The surface of this MxaD family protein from Actinomycetes poses a mixed chemical problem: greasy aromatic side chains lie among positively charged arginines. Burying the former sheds water favorably, while burying the latter is costly without a polar partner.

The target sequence is: MSGTQSYDVTAESSAPPAAVWALLLDARSWPVWSRVGSLEVAASQGLSADGRDEVGAVRAFRTGKTVTKERITALDPERRFAYEGVDVPVMLDYQASVDLCETPGGGTRIRWHGTYRVGKGSAWIFRWYLRRFMRDMATGLAGHAGGPVRRP

The starting binder, a nanobody, is: QVQLVESGGGLVQAGGSLRLSCAASGRINDRTFIAWFRQAPGKEREFVAAVDYEGDTDYADSVKGRFTISRDNAKNTVFLQMNSLKPEDTAVYYCAAYDFSNGPAFSGFTEYWGQGTQVTVSS

Computed backbone of the complex, before any changes:
């Protein structure tokens, strides 16, 4: 399939944008609050020692048997964290953005959205599964940063 | 571990209706998605409709407004109500289950298929 697929999920945190932002920049925090299982440091490139990764850093995360790599492509402090897939299995042209907006009460609205291409027969599976997977990612980030996470 | 049995196929005139059933047994949980696919002679198998445990649905554009997928979790049965049938809906309809319990979608789902049920729509 050559058609572009997408996901677009939101969550709200009571934590201010700066706190949410710090978690996004710190690759070592991602397994703590998200659906990814672990950070594969040996397969990563350019990680900062102090949890403040920069554009160009490549983060390798293991979830189950799968390792995925993601390169940071743009950082607008406390507003936008953008990245792209690097050698993501079964998926082409993966690009994503986490957009942060301060809420009236001083918290953060998180919008996590991305685009990708997959084989024609797999598109329905990925549309469905990635929406749920990424919803869990966004709510995990929101909850860990400072608010309770509602669970089913 | 998951077994799927389709039923309800048959011959129907254009404009008519059929209701397909997919009875699922084995390990079914809130991470299991059930879908209908179809395959006409000489064509690739194509997605028709899907429903998750919570009742969220998705449809192929070619069947939106005409087909309705539903799920009875008490009976582990998924239904496909097919209305306003057209000759181009003629195909073998397959029920499939996708189990993501062992990992992420990228490499960790298990796929189970039924044997299929023939739907023939005459003009």
């Amino acid at each position: 399939m050559s058609g572009t697929q997408s996901y677009d999920v939101t969550a709200e945190s009571s934590a201010p944008p700066a706190a949410v932002w710090a978690l996004l920049l710190d690759a070592r925090s991602w397994p703590v609050w998200s659906r990814v299982g672990s950070l594969e440091v040996a397969a990563s490139q350019g990680l900062s020692a102090d949890g403040r990764d920069e554009v160009g850093a490549v983060r390798a995360f293991r979830t189950g048997k799968t390792v995925t790599k993601e390169r940071i492509t743009a950082l607008d402090p406390e507003r936008r964290f953008a990245y792209e897939g690097v050698d993501v299995p079964v998926m082409l042209d993966y690009q994503a953005s986490v957009d942060l907006c301060e809420t009236p009460g001083g918290g953060t609205r998180i919008r996590w959205h991305g685009t990708y291409r997959v084989g024609k027969g797999s598109a329905w599976i990925f549309r469905w599964y990635l929406r749920r997977f990424m919803r869990d990612m966004a709510t995990g980030l929101a909850g860990h940063a400072g608010g309770p996470v509602r669970r089913p | 571990q998951v077994q799927l049995v389709e039923s309800g196929g048959g011959l129907v005139q254009a404009g008519g209706s059929l209701r397909l059933s997919c009875a699922a047994s084995g390990r079914i949980n809130d991470r299991t998605f059930i879908a209908w696919f179809r395959q006409a002679p000489g064509k690739e198998r194509e997605f028709v409709a899907a429903v998750d445990y919570e009742g969220d649905t998705d449809y192929a554009d070619s069947v939106k407004g005409r087909f309705t997928i539903s799920r009875d979790n008490a009976k582990n049965t998924v239904f496909l109500q097919m209305n306003s049938l057209k000759p181009e809906d003629t195909a073998v309809y397959y029920c499939a289950a996708y189990d993501f319990s062992n990992g992420p979608a990228f490499s960790g789902f298990t796929e189970y298929w039924g044997q299929g049920t023939q739907v023939t729509v005459s003009s």

Residues are numbered sequentially along each chain, not by an antibody scheme. All structures and binding effects here are computed by a model rather than measured. Each mutant is compared with the template, the best design so far.

## Mutant 1

What do D30E, F33L and A35G, all in the binder's CDR1 loop, achieve? The ranking is essentially unchanged, and the starting design remains the template. Neither has a reliable pose, so contacts cannot explain the result.

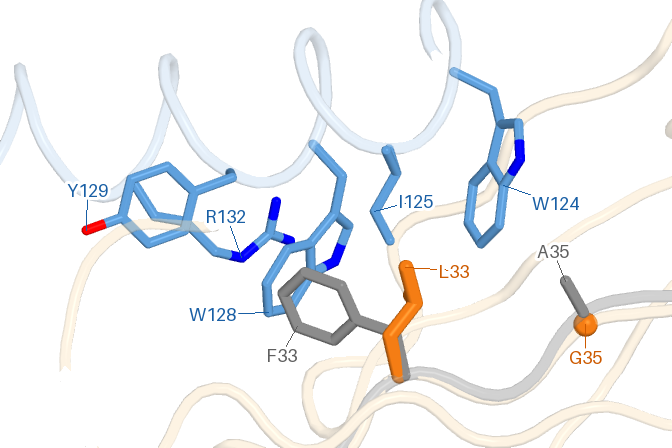
F33L and A35G with target Trp124, Trp128 and Tyr129, showing old side chains in gray, new ones in orange and target residues in blue. Dashes in these pictures mark polar contacts in a single prediction; a bond that most other predictions lack is treated as absent in the text.

## Mutant 2

How do R31S, D58Y and P104Q, one in each CDR, fare? This mutant ranks higher and becomes the template. A defined pose emerges: binder Tyr58 rests on target Trp124 and hydrogen-bonds to Arg127, Gln104 meets target Thr63 and Phe133, and Ser31 grazes target Arg35 and Tyr129. Removing an arginine near Arg35 may ease repulsion, though the three effects cannot be separated.

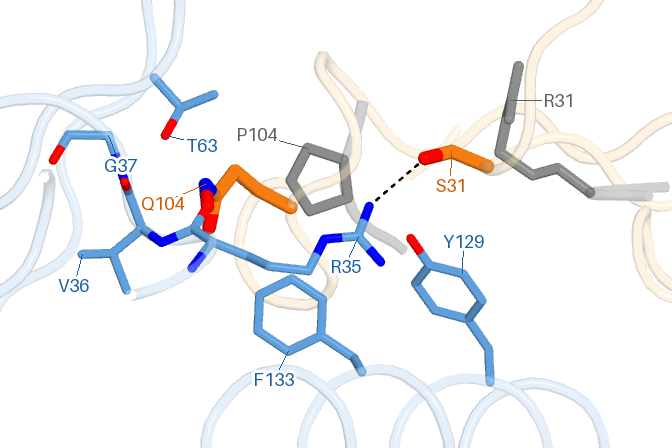
P104Q and R31S with target Arg35, Thr63, Tyr129 and Phe133.

## Mutant 3

What follows from F33W, T57K and Y98V? The design ranks lower, and its pose becomes uncertain. In the template, binder Phe33 and Tyr98 together cover target Trp124, Ile125, Trp128 and Tyr129, while Thr57 brushes Trp128. Enlarging one ring and removing the other plausibly spoils the fit against this hydrophobic helix.

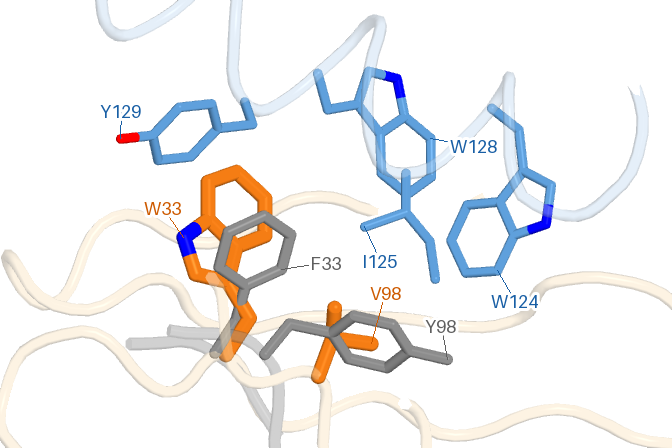
F33W and Y98V with target Trp124, Ile125, Trp128 and Tyr129.

## Mutant 4

And S31T, T57I and G108F? These rank lower, leaving no dependable pose. The original residues only skim the target: Ser31 at Arg35 and Tyr129, Thr57 at Trp128, and Gly108 at Val90. Each replacement is bulkier, so crowding is possible.

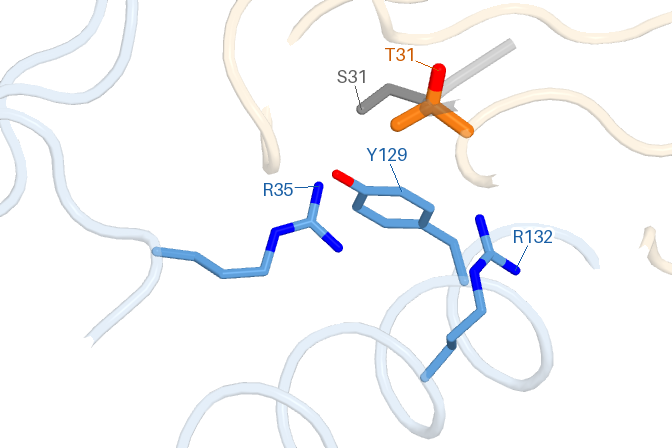
S31T with target Arg35, Tyr129 and Arg132.

## Mutant 5

What happens with T32Y, F33M, F100Y and A105D? The mutant ranks far higher and is the new template. The pose shifts, and binder Asp105, whose predecessor lay against target Tyr129 and Phe133, hydrogen-bonds to target Thr66 and the backbone of Lys65 and Thr66. A carboxylate suits such hydrogen donors and may anchor CDR3.

Binder Met33 trades target Ile125 and Tyr129 for Trp124, keeping Trp128; Tyr100 trades Ile125 and Phe126 for Trp128, keeping Tyr129. Tyr32 makes no lasting contact. Binder Phe106 gains target Val90 and Ile125, although Asp52 and Glu54 lose their salt bridges to target Arg132.

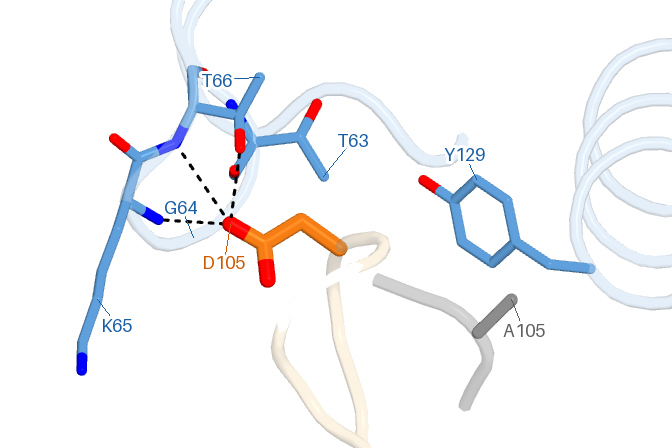
A105D with target Thr63, Lys65 and Thr66, the old binder laid onto the new pose.

## Mutant 6

Where do M33F, D56L, Y58V and G103R lead? They rank far lower, with no trustworthy pose. Binder Asp56 had formed a salt bridge with target Arg131, and Met33 had pressed against both tryptophans; Tyr58 and Gly103 made only glancing contacts. The new Arg103 could be repelled by nearby target Arg35, one of several possible causes.

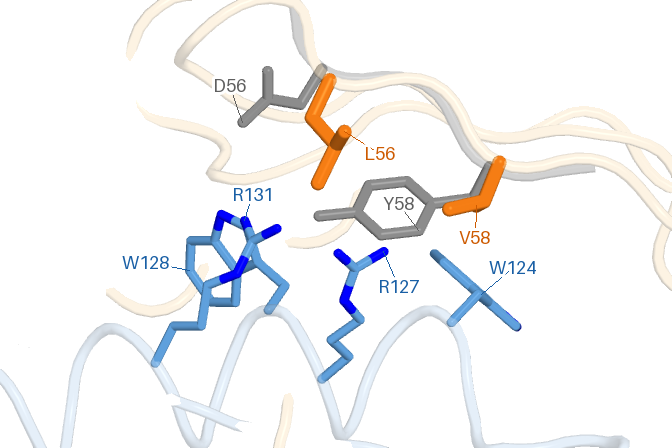
D56L and Y58V with target Trp124, Arg127 and Arg131, the mutant laid onto the template's pose.

## Mutant 7

What about M33L, Y100F, Q104Y and F109Y? This combination ranks far lower. Binder Leu33 and Phe100 keep their predecessors' partners and add target Ile125, but Tyr109 retains only a faint touch on Ile125, losing Trp128 and Tyr129. Tyr104 leaves target Gly64 and swaps a backbone hydrogen bond with Arg35 for one with Tyr129. Binder Asp105 loses its bond to the target's Thr66 backbone, suggesting a disturbed anchor.

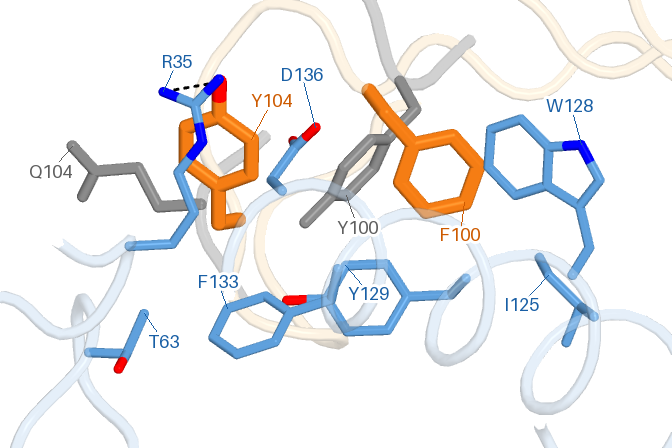
Q104Y and Y100F with target Arg35, Ile125, Trp128 and Tyr129.

## Mutant 8

How does the binder respond to A35G, D56N, Y100R and F106G? It ranks far lower and has no settled pose. In the template, Ala35 meets target Trp124, Asp56 pairs with Arg131, Tyr100 lies on Trp128 and Tyr129, and Phe106 spans Val90, Ile125, Phe126 and Tyr129. Losing both rings probably strips away much of the hydrophobic core.

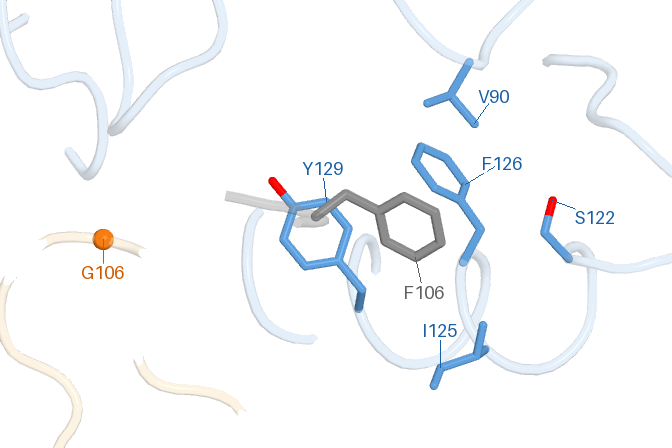
F106G with target Val90, Ile125, Phe126 and Tyr129, the mutant laid onto the template's pose.

## Mutant 9

What comes of N29D, F109Y and E111V? The result ranks higher and takes over as template. Binder positions 29 and 111 make no persistent contact before or after, and Tyr109 gives up the packing that Phe109 had on target Ile125, Trp128 and Tyr129. Binder Tyr58 now leans on target Arg127, but the contacts do not really explain the gain.

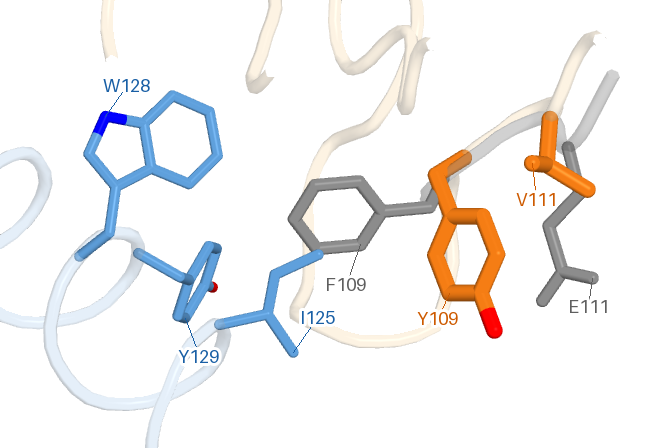
F109Y and E111V with target Ile125, Trp128 and Tyr129.

## Mutant 10

How do D56N, Y98F, G103A and G108D compare? They rank higher, and all are carried forward. Binder Phe98 covers target Trp124 and Ile125 as tyrosine did, perhaps better suited to these greasy neighbors without the hydroxyl. Ala103 grazes target Arg35, and Asp108 has no stable partner. Asn56 forfeits the salt bridge to target Arg131, which therefore appears dispensable.

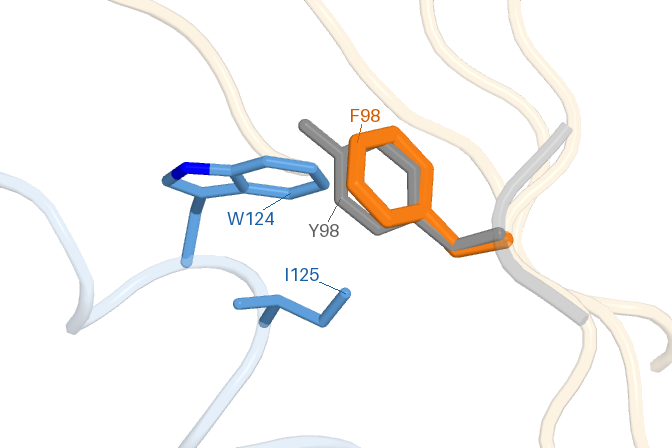
Y98F with target Trp124 and Ile125.

## Mutant 11

What is the effect of Y32R, D52I and F106S? The mutant ranks far lower and docks differently. Binder Ser106 sits by target Ser2 and Gln5, whereas Phe106 lay on Ile125, Phe126 and Tyr129. Ile52 meets target Val90 and Ser122, abandoning Trp128 and a salt bridge with Arg131, and position 32 drifts from Trp128 to Gly121. The lost ring and charge may both have helped orient the binder.

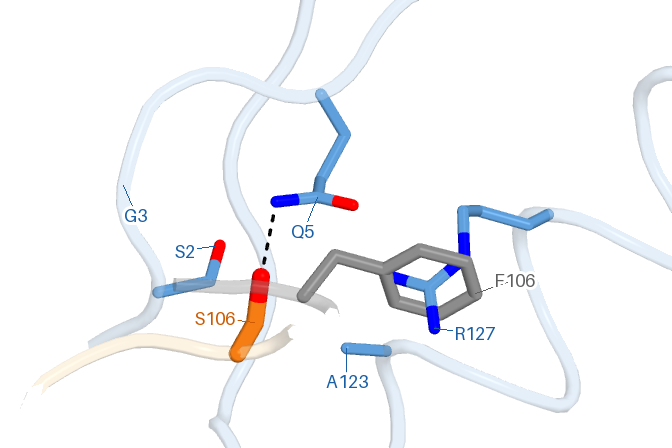
F106S with target Ser2 and Gln5, the old binder laid onto the new pose.

## Mutant 12

Where do S31G, S107Y and T110K place the design? It ranks higher, becoming the template. Binder Tyr107 reaches target Val90, where serine had no steady contact, plausibly extending the hydrophobic interface. Gly31 gives up a hydrogen bond to target Arg132 and only brushes it and Trp128. Position 110 still has no consistent partner.

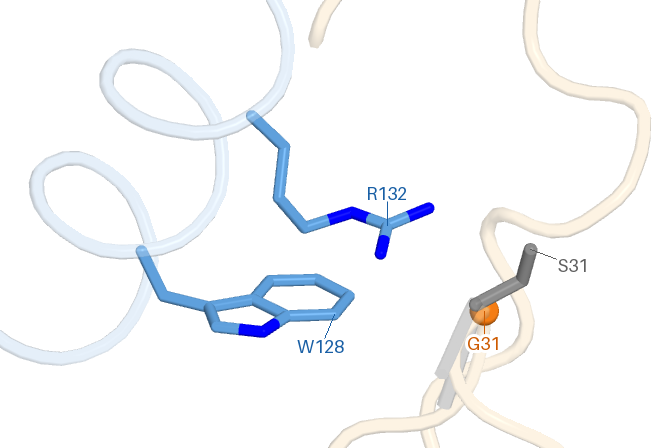
S31G with target Trp128 and Arg132.

## Mutant 13

What do Y32Q, D105S and F106I bring? The ranking is far lower. Binder Ser105 loses the aspartate's hydrogen bonds to target Lys65 and Thr66. Ile106 keeps target Ile125, Phe126 and Tyr129, but loses Val90 and a backbone hydrogen bond with Tyr129. Position 32 still just grazes Trp128, so the weakened CDR3 grip is the likelier cause.

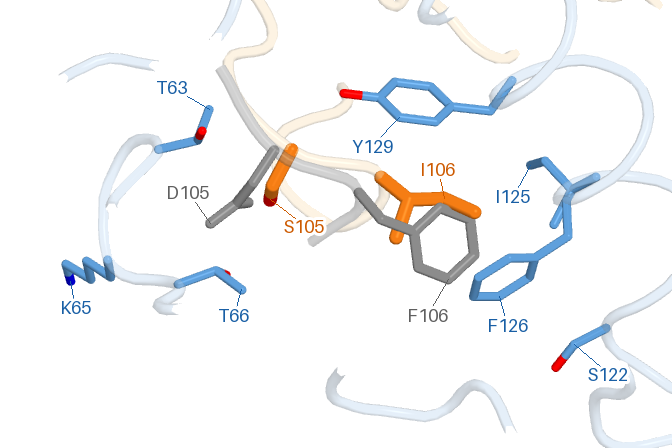
F106I and D105S with target Lys65, Thr66, Ile125, Phe126 and Tyr129.

## Mutant 14

How do Y58R, F98Y, A103V and Y107D perform? Together they rank far lower. Binder Arg58 still touches target Trp124 but brings a positive charge close to Arg127. Asp107 loses target Val90, while Val103 changes little. Binder Tyr98, Ala35 and Phe37 all lose Trp124. Since Tyr98 reached that residue in earlier templates, its hydroxyl alone is unlikely to explain the loosening.

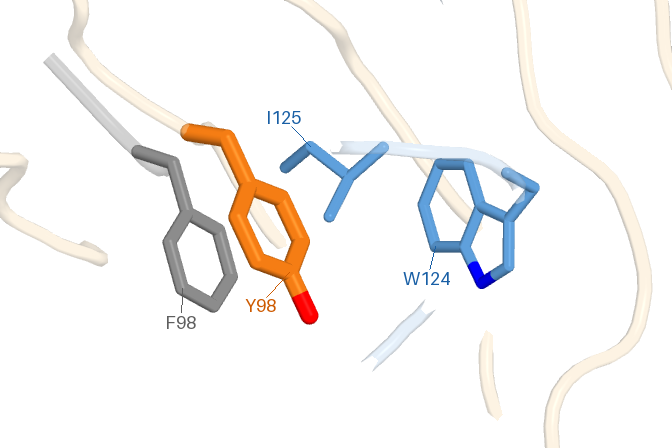
F98Y with target Trp124 and Ile125.

## Mutant 15

What results from G31Y, Y58H and Y100I? This mutant ranks far lower. Binder Tyr31 packs against target Arg132 and hydrogen-bonds to Asp136, His58 adds a hydrogen bond to Trp124, and Ile100 exchanges Ile125 for Arg132. Binder Asp30 and Glu54 gain salt bridges to target Arg135 and Arg132, respectively. However, binder Ala35, Phe37 and Phe98 lose Trp124, suggesting that peripheral polar contacts cannot replace central packing.

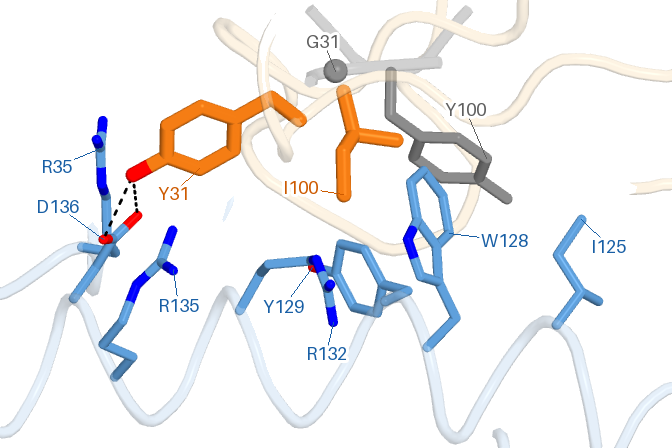
Y100I and G31Y with target Ile125, Trp128, Arg132 and Asp136.

## What the target wants

Mutant 12 is the best design overall, ranking far higher than the start, with a confidently predicted interface.

Its sequence is: QVQLVESGGGLVQAGGSLRLSCAASGRIDDGYMIAWFRQAPGKEREFVAAVDYEGNTYYADSVKGRFTISRDNAKNTVFLQMNSLKPEDTAVYYCAAFDYSNAQDFYDYKVYWGQGTQVTVSS

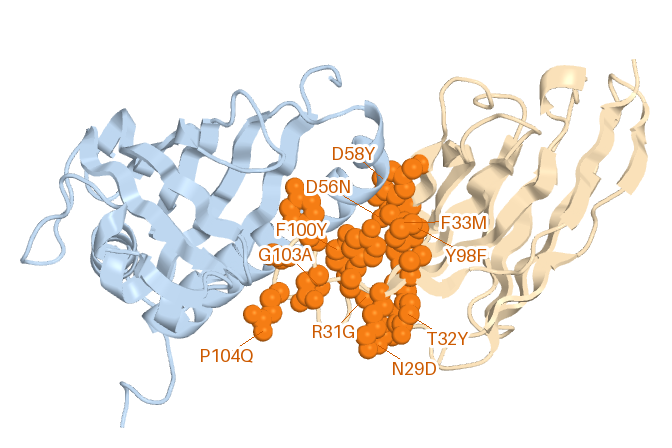
The final complex, with the target pale blue, the binder pale orange and side chains that differ from the start as orange spheres.

The predictions favor hydrophobic coverage of the target helix bearing Trp124, Ile125, Phe126, Trp128 and Tyr129. Binder Met33, Ala35, Tyr58, Phe98, Ala50 and the framework's Phe37 and Phe47 surround Trp124. Aromatic rings at 100 and 106 cover the rest of that face, and Tyr107 joins Phe106 on target Val90.

At the edges, they favor a short hydrogen-bond acceptor, Asp105, against target Lys65 and Thr66, with Gln104 beside target Gly64. Position 31 does best when small, and binder Glu54 supplies a negative partner for target Arg135.

Because mutations came in groups, these preferences are inferences. The predictions argue against removing the rings at 58, 100 or 106, dropping the carboxylate at 105, placing positive charge beside the target's arginines, or gaining peripheral contacts at the expense of packing around Trp124.